Refining a minibinder against a MurR/RpiR family regulator

A tryptophan on a strand near the end of the target chain offers its broad ring to a leucine, a valine and an isoleucine of the starting binder. The target is a MurR/RpiR family transcriptional regulator from an unclassified Mesorhizobium, possibly a single domain of it, and the binder is an 80-residue minibinder.

Target sequence: MDGASLKGATARLASARRVRVHGVRQFHSLASFLTYCLGMVRSDVALLDEPRLRVAEALSQLEPGDVVIVASCAPYTRSVAEVGRVATANGQSVIAITDSRSSPLVPPAEHAFFIPHASSFTRTAWAHILSFAKRCSTSSPANWAIRR

Starting binder: DDEERTRAARRNFGGYEIVFVVTYREDDEGDRDYQLIIAAVDSDDDDDEPDPVELSVEVKDEDDAKLIALEFILALISDD

Predicted complex (target, then binder):
Amino acid sequence: MDGASLKGATARLASARRVRVHGVRQFHSLASFLTYCLGMVRSDVALLDEPRLRVAEALSQLEPGDVVIVASCAPYTRSVAEVGRVATANGQSVIAITDSRSSPLVPPAEHAFFIPHASSFTRTAWAHILSFAKRCSTSSPANWAIRR
Amino acid sequence: DDEERTRAARRNFGGYEIVFVVTYREDDEGDRDYQLIIAAVDSDDDDDEPDPVELSVEVKDEDDAKLIALEFILALISDD
């Protein structure tokens, strides 16, 4: 993941009016994880289709300043691909999590992150912390310390 | 001791939890030095897991801590 896209997506999430996260099948777990983690850091984070909204209804309730995260890998359903297109057409910023630069989730997305499988984020917490600290230590102004 | 603000995120995939802690110390002149602590703690299945690890970074304020925590969360989905 390049640093410019990471910083840009971070800024969008920090300034978002609301954050809505969508993932189906094996990506529902990733969507739930992001919703939980982001909700601990900022307010107004929810799964797009909760509480039991149909996706079309949820999309119609989005407002300017809302940010949508959509996650899917091949094979893509039409409904997942349409979430990004509709949100962008309505003026929301879209962050995609997908498997390929050719994914239909990429064109409507302002920022895209690429993972090969939904299970790619199941690495140990230790590995995640070290990997994050390594990336940040190569960026200018943060001073990072790792303690055990 | 300094006032501590804690935000915690729990992830039940692979058995680890992520904890966000914002803390500060006030110096003699009334200036605050804020710190964000990001830690991974015990998994449910940790036979050969490394010891919990902690990342700390100085931040300007709670808003800066929020930005760094959001960046960390996004980086968790990164493949490297």

All structures and outcomes here come from computation, not measurement. Each design makes one or two replacements in the working design, meaning the best binder so far.

It would seem that changing arginine 11 to leucine, on the binder's first strand, leaves predicted affinity far lower. The arginine has no steady partner on the target, yet with leucine the binder can no longer be placed reliably. The contacts do not explain this, and the starting binder remains the working design.

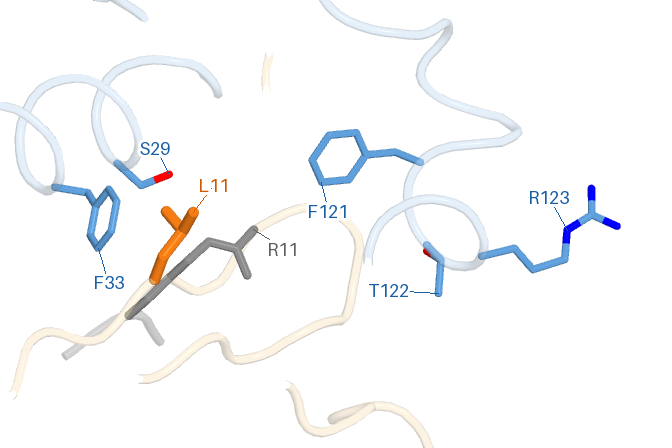
Arginine 11 to leucine, with the old side chain gray, the new one orange and target residues including Ser29, Phe33 and Phe121 blue. Each close-up shows one of several predicted models, with close polar atoms joined by dashes; a bond that most other predictions lack is treated as absent in the text.

Following the replacement of isoleucine 77 by histidine, in the binder's helix, the modelled complex is far less stable. Isoleucine rests against the target's Leu34 and Ile97, whereas histidine yields no trustworthy binding arrangement. A polar ring probably suits this greasy patch poorly, and isoleucine stays.

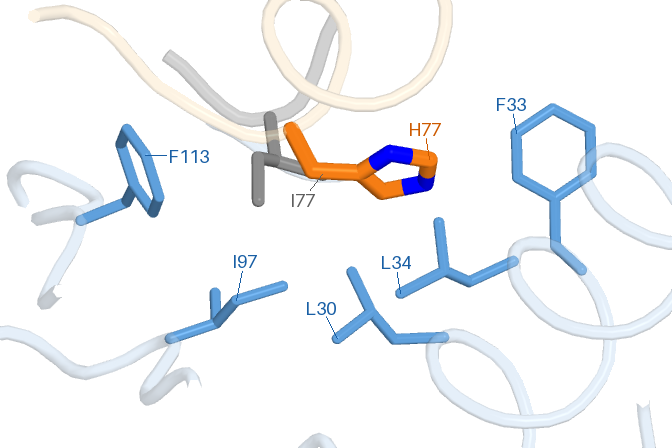
Isoleucine 77 to histidine, with target Leu34, Ile97 and Phe113.

Assuming the binder's helix acquires the replacement leucine 70 to isoleucine, the complex is expected to be more stable. Leucine touches the target's Leu13, Ala14 and Val41, and isoleucine adds Thr10 and Leu38. Branching nearer the backbone appears to fit these target helices better, even though binder Ala40 loses target Ala125. Ile70 enters the working design.

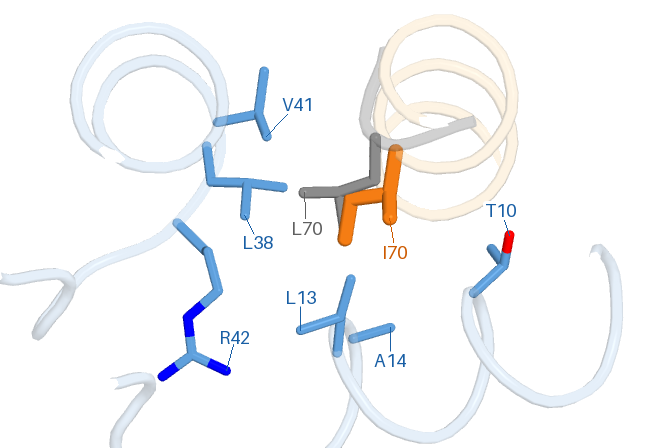
Leucine 70 to isoleucine, with target Thr10, Leu13, Ala14, Leu38 and Val41.

Should alanine 9 to serine and phenylalanine 20 to tyrosine be adopted, on the first and second strands, the target is predicted to be held more weakly. Serine keeps alanine's contact with target Met40, but the ring at 20 moves from that methionine to target Val41. Binder Phe13 gains target Ser32, while binder Leu55 loses target Trp144. Either new hydroxyl could be unwelcome beside nonpolar side chains, and both replacements are dropped.

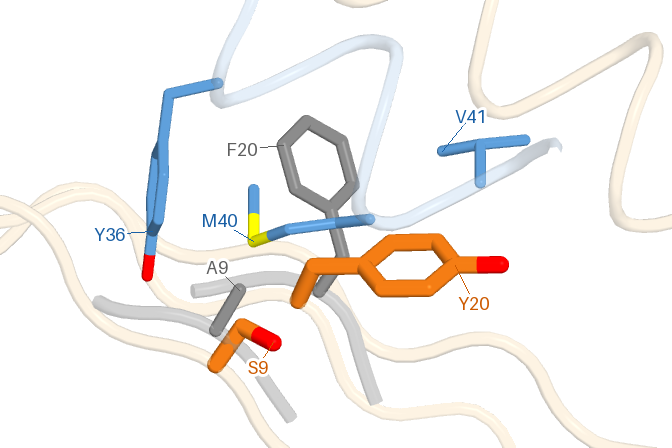
Alanine 9 to serine and phenylalanine 20 to tyrosine, with target Tyr36, Met40 and Val41 and the old binder laid onto the new pose.

It would seem that changing alanine 9 to isoleucine leaves computed affinity about where it was. The larger side chain keeps target Met40 and also reaches Tyr36, but added contact need not bring added benefit. The working design keeps alanine.

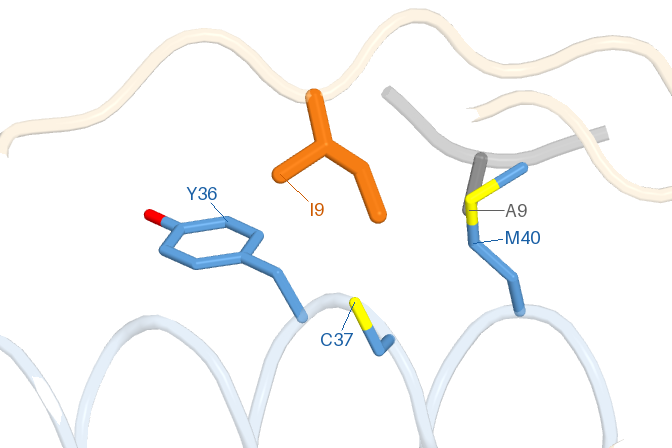
Alanine 9 to isoleucine, with target Tyr36, Cys37 and Met40 and the old binder overlaid on the new pose.

Following the replacements phenylalanine 20 to valine and serine 56 to threonine, the modelled complex is less stable. Valine still meets target Met40. On the binder's fourth strand, however, Ser56 makes a backbone hydrogen bond to target Ala145, whereas threonine only grazes target Asn143, and binder Val57 loses target Trp144. Disturbed strand pairing is a plausible cause, though the smaller valine may contribute. Neither is kept.

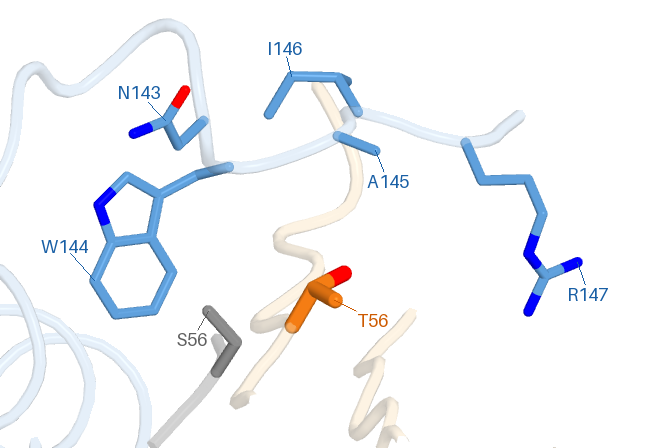
Serine 56 to threonine, with target Asn143 through Arg147.

Assuming the first strand takes the replacement arginine 7 to histidine, the complex is predicted to be about as stable as before. Arginine merely brushes target Val41, while histidine lies against target Met40 and hydrogen bonds to its backbone. That bond may only repay the cost of displacing water, and arginine stays.

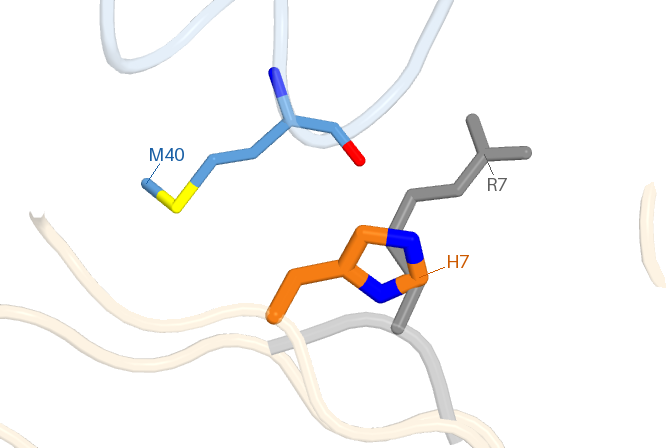
Arginine 7 to histidine, with target Met40 and the old binder superimposed on the new pose.

Should arginine 7 to glutamine be adopted, the target is expected to be held about equally tightly. The faint contact with target Val41 disappears and nothing steady replaces it. Together with the histidine result, this suggests the side chain matters little here. The working design is unchanged.

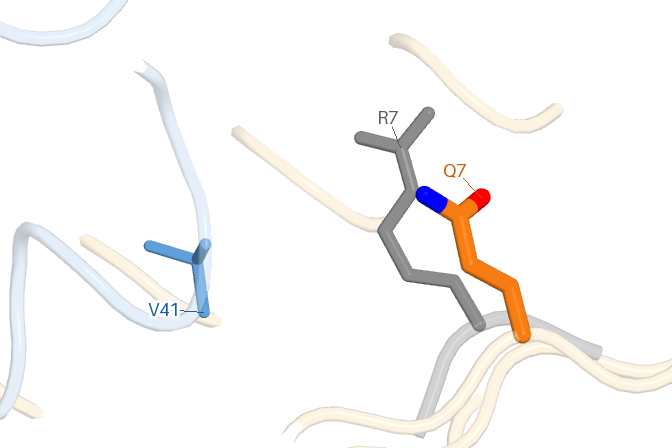
Arginine 7 to glutamine, with target Val41.

It would seem that changing isoleucine 38 to arginine, on the third strand, and leucine 67 to glutamate, in the helix, leaves predicted affinity lower. Arginine gives up a light touch on target Trp144, and glutamate only skims target Thr10 and Ala14, where leucine sat against Ala14. Among other shifts, binder Glu71 stops packing against target Lys7. Putting charges in place of hydrocarbon may be the cost, but the two effects cannot be separated. Both are discarded.

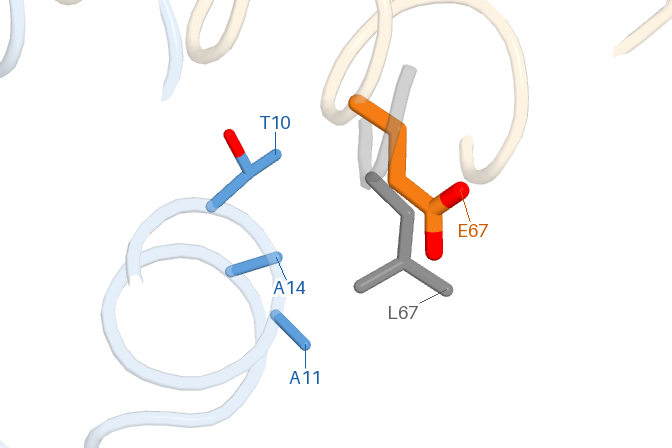
Leucine 67 to glutamate, with target Thr10, Ala11 and Ala14.

Following the change of isoleucine 77 to phenylalanine, the computed complex is more stable. In the working design, isoleucine meets target Ile97 and Phe121. The ring keeps both and extends to the target's Leu30, Leu34, Phe113 and Ile115. Set beside the histidine result, this suggests a pocket that rewards bulk provided it is nonpolar. Phe77 is carried forward.

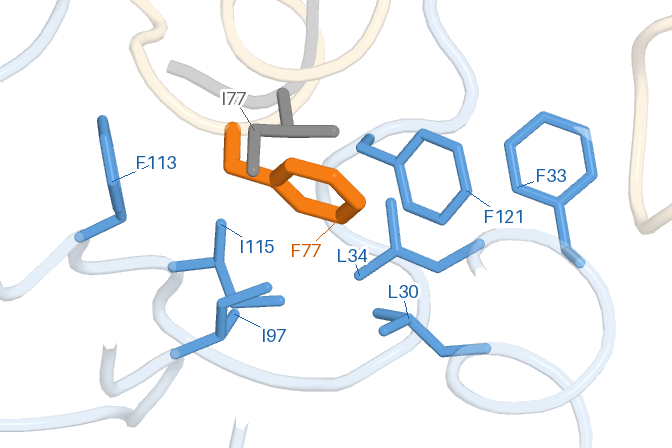
Isoleucine 77 to phenylalanine, with target Leu30, Leu34, Ile97, Phe113, Ile115 and Phe121.

Assuming the binder acquires glutamate 54 to threonine, on the fourth strand, and serine 78 to leucine, just past the helix, the modelled complex will be about as stable as before. Threonine loses the salt bridge to target Arg147 but preserves the backbone hydrogen bond. Leucine settles against target Phe113, which serine hardly reaches. A loss and a gain may cancel, or both may be small. Neither replacement is retained.

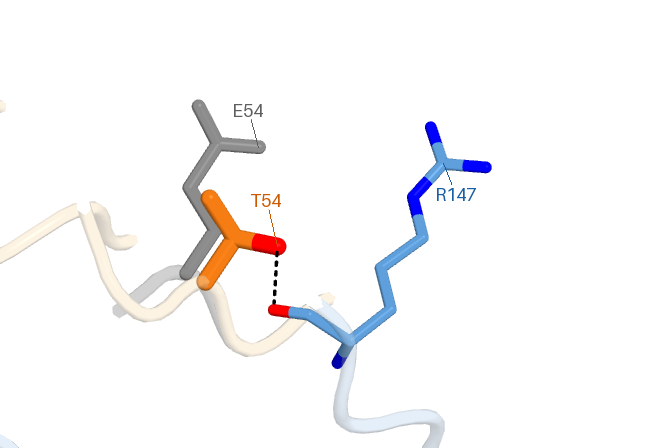
Glutamate 54 to threonine, with target Arg147.

Should serine 56 to threonine and alanine 69 to serine be adopted, the target is predicted to be held more weakly. In the helix, serine keeps alanine's contact with target Val41, although binder Ile70 loses its own. Threonine again lacks the backbone bond to target Ala145. The repetition casts suspicion on threonine, but it is never tested alone. The pair is set aside.

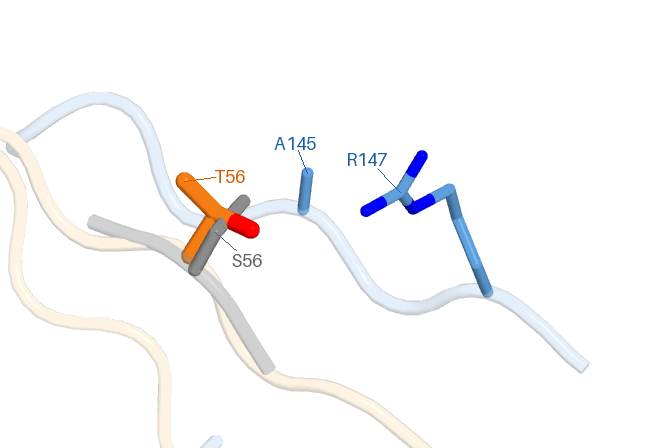
Serine 56 to threonine, with target Ala145 and Arg147.

It would seem that changing phenylalanine 20 to valine and alanine 40 to lysine leaves computed affinity far lower. Phenylalanine covers target Met40 and Val41, while valine scarcely reaches Met40. On the third strand, alanine lightly touches target Ala125 and Ile129, while lysine leans on target Trp126. The binder shifts, and its Tyr16 and Asp42 lose target Thr124. Lost packing, a long charged side chain or both could be responsible, and neither replacement is kept.

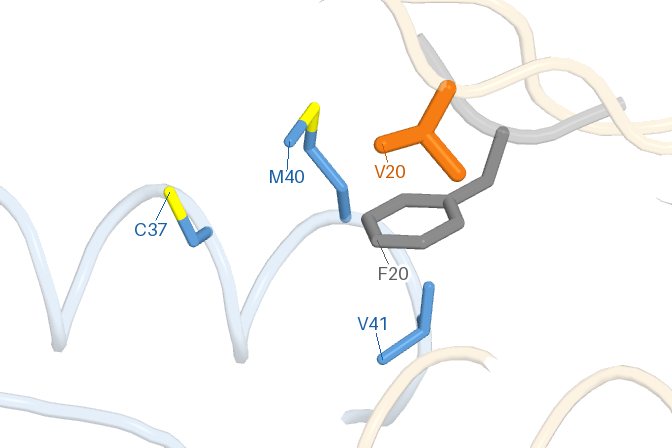
Phenylalanine 20 to valine, with target Cys37, Met40 and Val41.

Following the helix replacements alanine 65 to leucine and isoleucine 73 to leucine, the modelled complex is more stable. Binder Leu65 reaches target Val41 where alanine had no lasting contact, and position 73 stays against target Cys37 and Leu38. The binder also resettles, bringing its Ala9 onto target Phe33 and Tyr36 while its Tyr16 leaves target Arg123 and Thr124. The gain may reflect this overall fit, and both leucines join the working design.

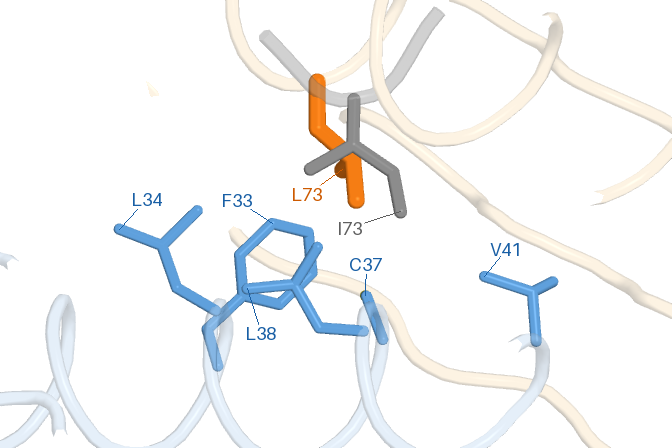
Isoleucine 73 to leucine, with target Leu34, Cys37 and Leu38.

Assuming the binder acquires glycine 14 to methionine, in a loop, and tyrosine 16 to threonine, on the second strand, the complex is expected to be more stable. Glycine only grazes target Thr122, whereas methionine lies against target Ala118 and Phe121. Threonine keeps tyrosine's contact with target Thr122, adds a hydrogen bond to it and also meets Phe121. Together they seem to fit this stretch of the target more closely, and both are carried forward.

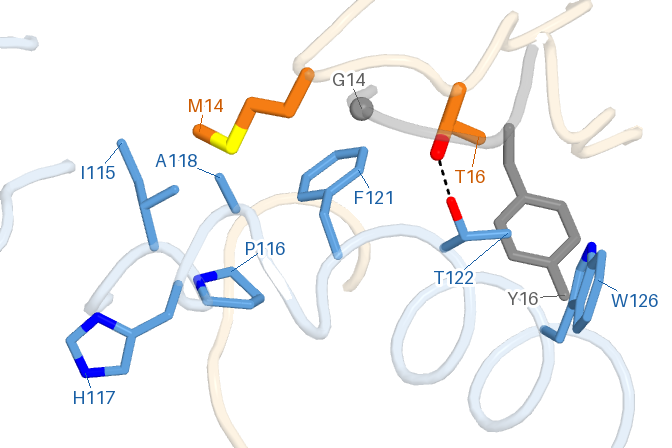
Glycine 14 to methionine and tyrosine 16 to threonine, with target Ala118, Phe121 and Thr122.

Should glutamate 71 to isoleucine be adopted in the helix, the target is predicted to be held more weakly. Glutamate forms salt bridges with the target's Lys7 and Arg135 while nestling against Leu6, Thr10 and Phe132. Isoleucine retains only Thr10 and Phe132. The lost charge pairing is the likely cost, although the binder's first strand also loses hydrogen bonds to the target. Glutamate stays.

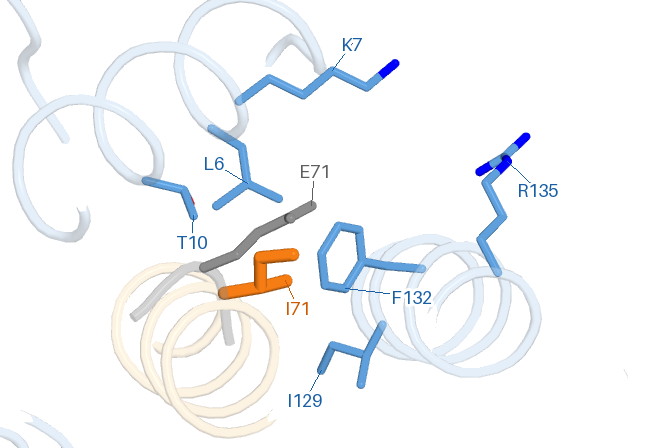
Glutamate 71 to isoleucine, with target Lys7, Thr10, Phe132 and Arg135.

It would seem that changing alanine 9 to glutamate leaves predicted affinity essentially where it was. Glutamate keeps alanine's contacts with target Phe33 and Tyr36 and adds Cys37. As with isoleucine earlier, the position appears to accept a larger side chain without rewarding it, so alanine remains.

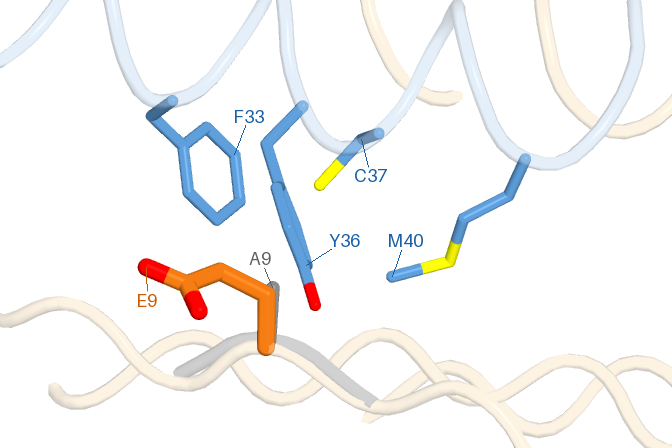
Alanine 9 to glutamate, with target Phe33, Tyr36 and Cys37.

Following the change of arginine 11 to glutamine, the computed complex is about equally stable. By now arginine hydrogen bonds to target Ser29 and Ser32 and rests on Phe33. Glutamine touches Ser29 and Phe33 without those bonds, so they and the charge seem dispensable. Polarity may be what leucine lacked, though it was tried in a different background. Arginine is retained.

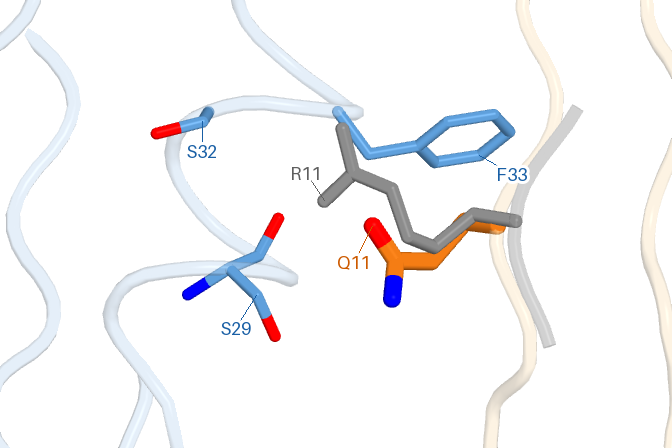
Arginine 11 to glutamine, with target Ser29, Ser32 and Phe33.

Assuming the fourth strand takes the replacement glutamate 58 to threonine, the modelled complex will be about as stable as before. Both residues pair with target Asn143 through a backbone hydrogen bond, which probably explains the indifference to this swap. Glutamate stays.

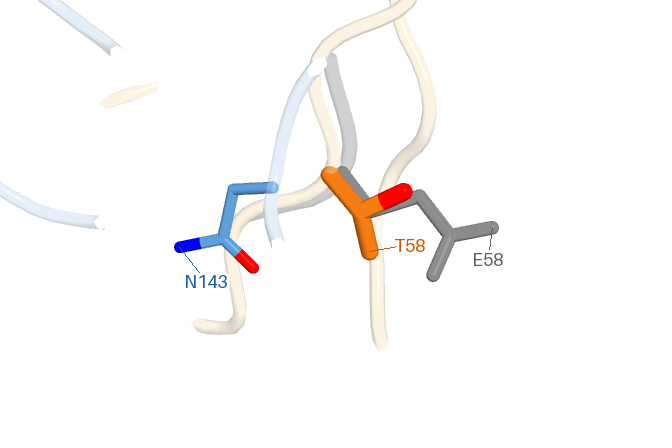
Glutamate 58 to threonine, with target Asn143.

The best design overall combines glycine 14 to methionine, tyrosine 16 to threonine, alanine 65 to leucine, leucine 70 to isoleucine, isoleucine 73 to leucine and isoleucine 77 to phenylalanine. It is predicted to bind far better than the starting binder, and its interface is modelled with confidence.

Final binder: DDEERTRAARRNFMGTEIVFVVTYREDDEGDRDYQLIIAAVDSDDDDDEPDPVELSVEVKDEDDLKLIAIEFLLALFSDD

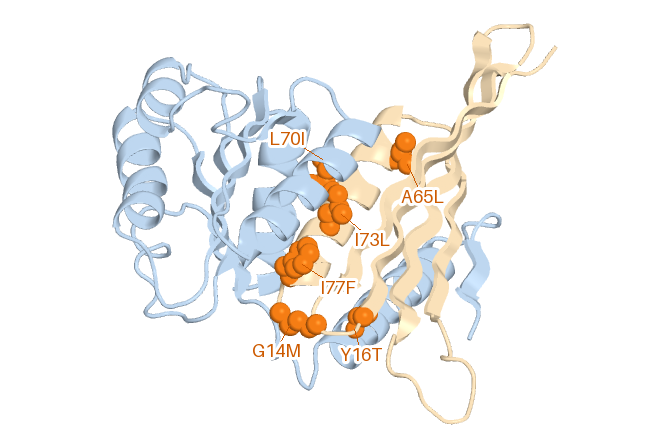
The whole final complex, with the target pale blue, the binder pale orange and side chains that differ from the start as orange spheres.

The predictions favor a binder whose helix presents a closely fitted nonpolar face. This means phenylalanine at 77 for the target's Leu30, Leu34 and Phe121, isoleucine at 70 for its Leu13 and Leu38, and leucines at 65 and 73, tested only together, for its Val41, Cys37 and Leu38. Beside that face, they favor glutamate at 71 to pair with target Lys7 and Arg135.

In the binder's sheet and its adjoining loop, they favor the combination of Met14 and Thr16 against target Phe121 and Thr122, phenylalanine at 20 over target Met40, and backbone pairing from positions 54, 56 and 58 to target Arg147, Ala145 and Asn143. Binder positions 7, 9 and 58 tolerate the single replacements tried. The clearest things to avoid are histidine at 77, leucine at 11 and isoleucine in place of the acid at 71. On the weaker evidence of paired replacements, the predictions also disfavor threonine at 56, valine or tyrosine at 20, and charged side chains at 38, 40 and 67.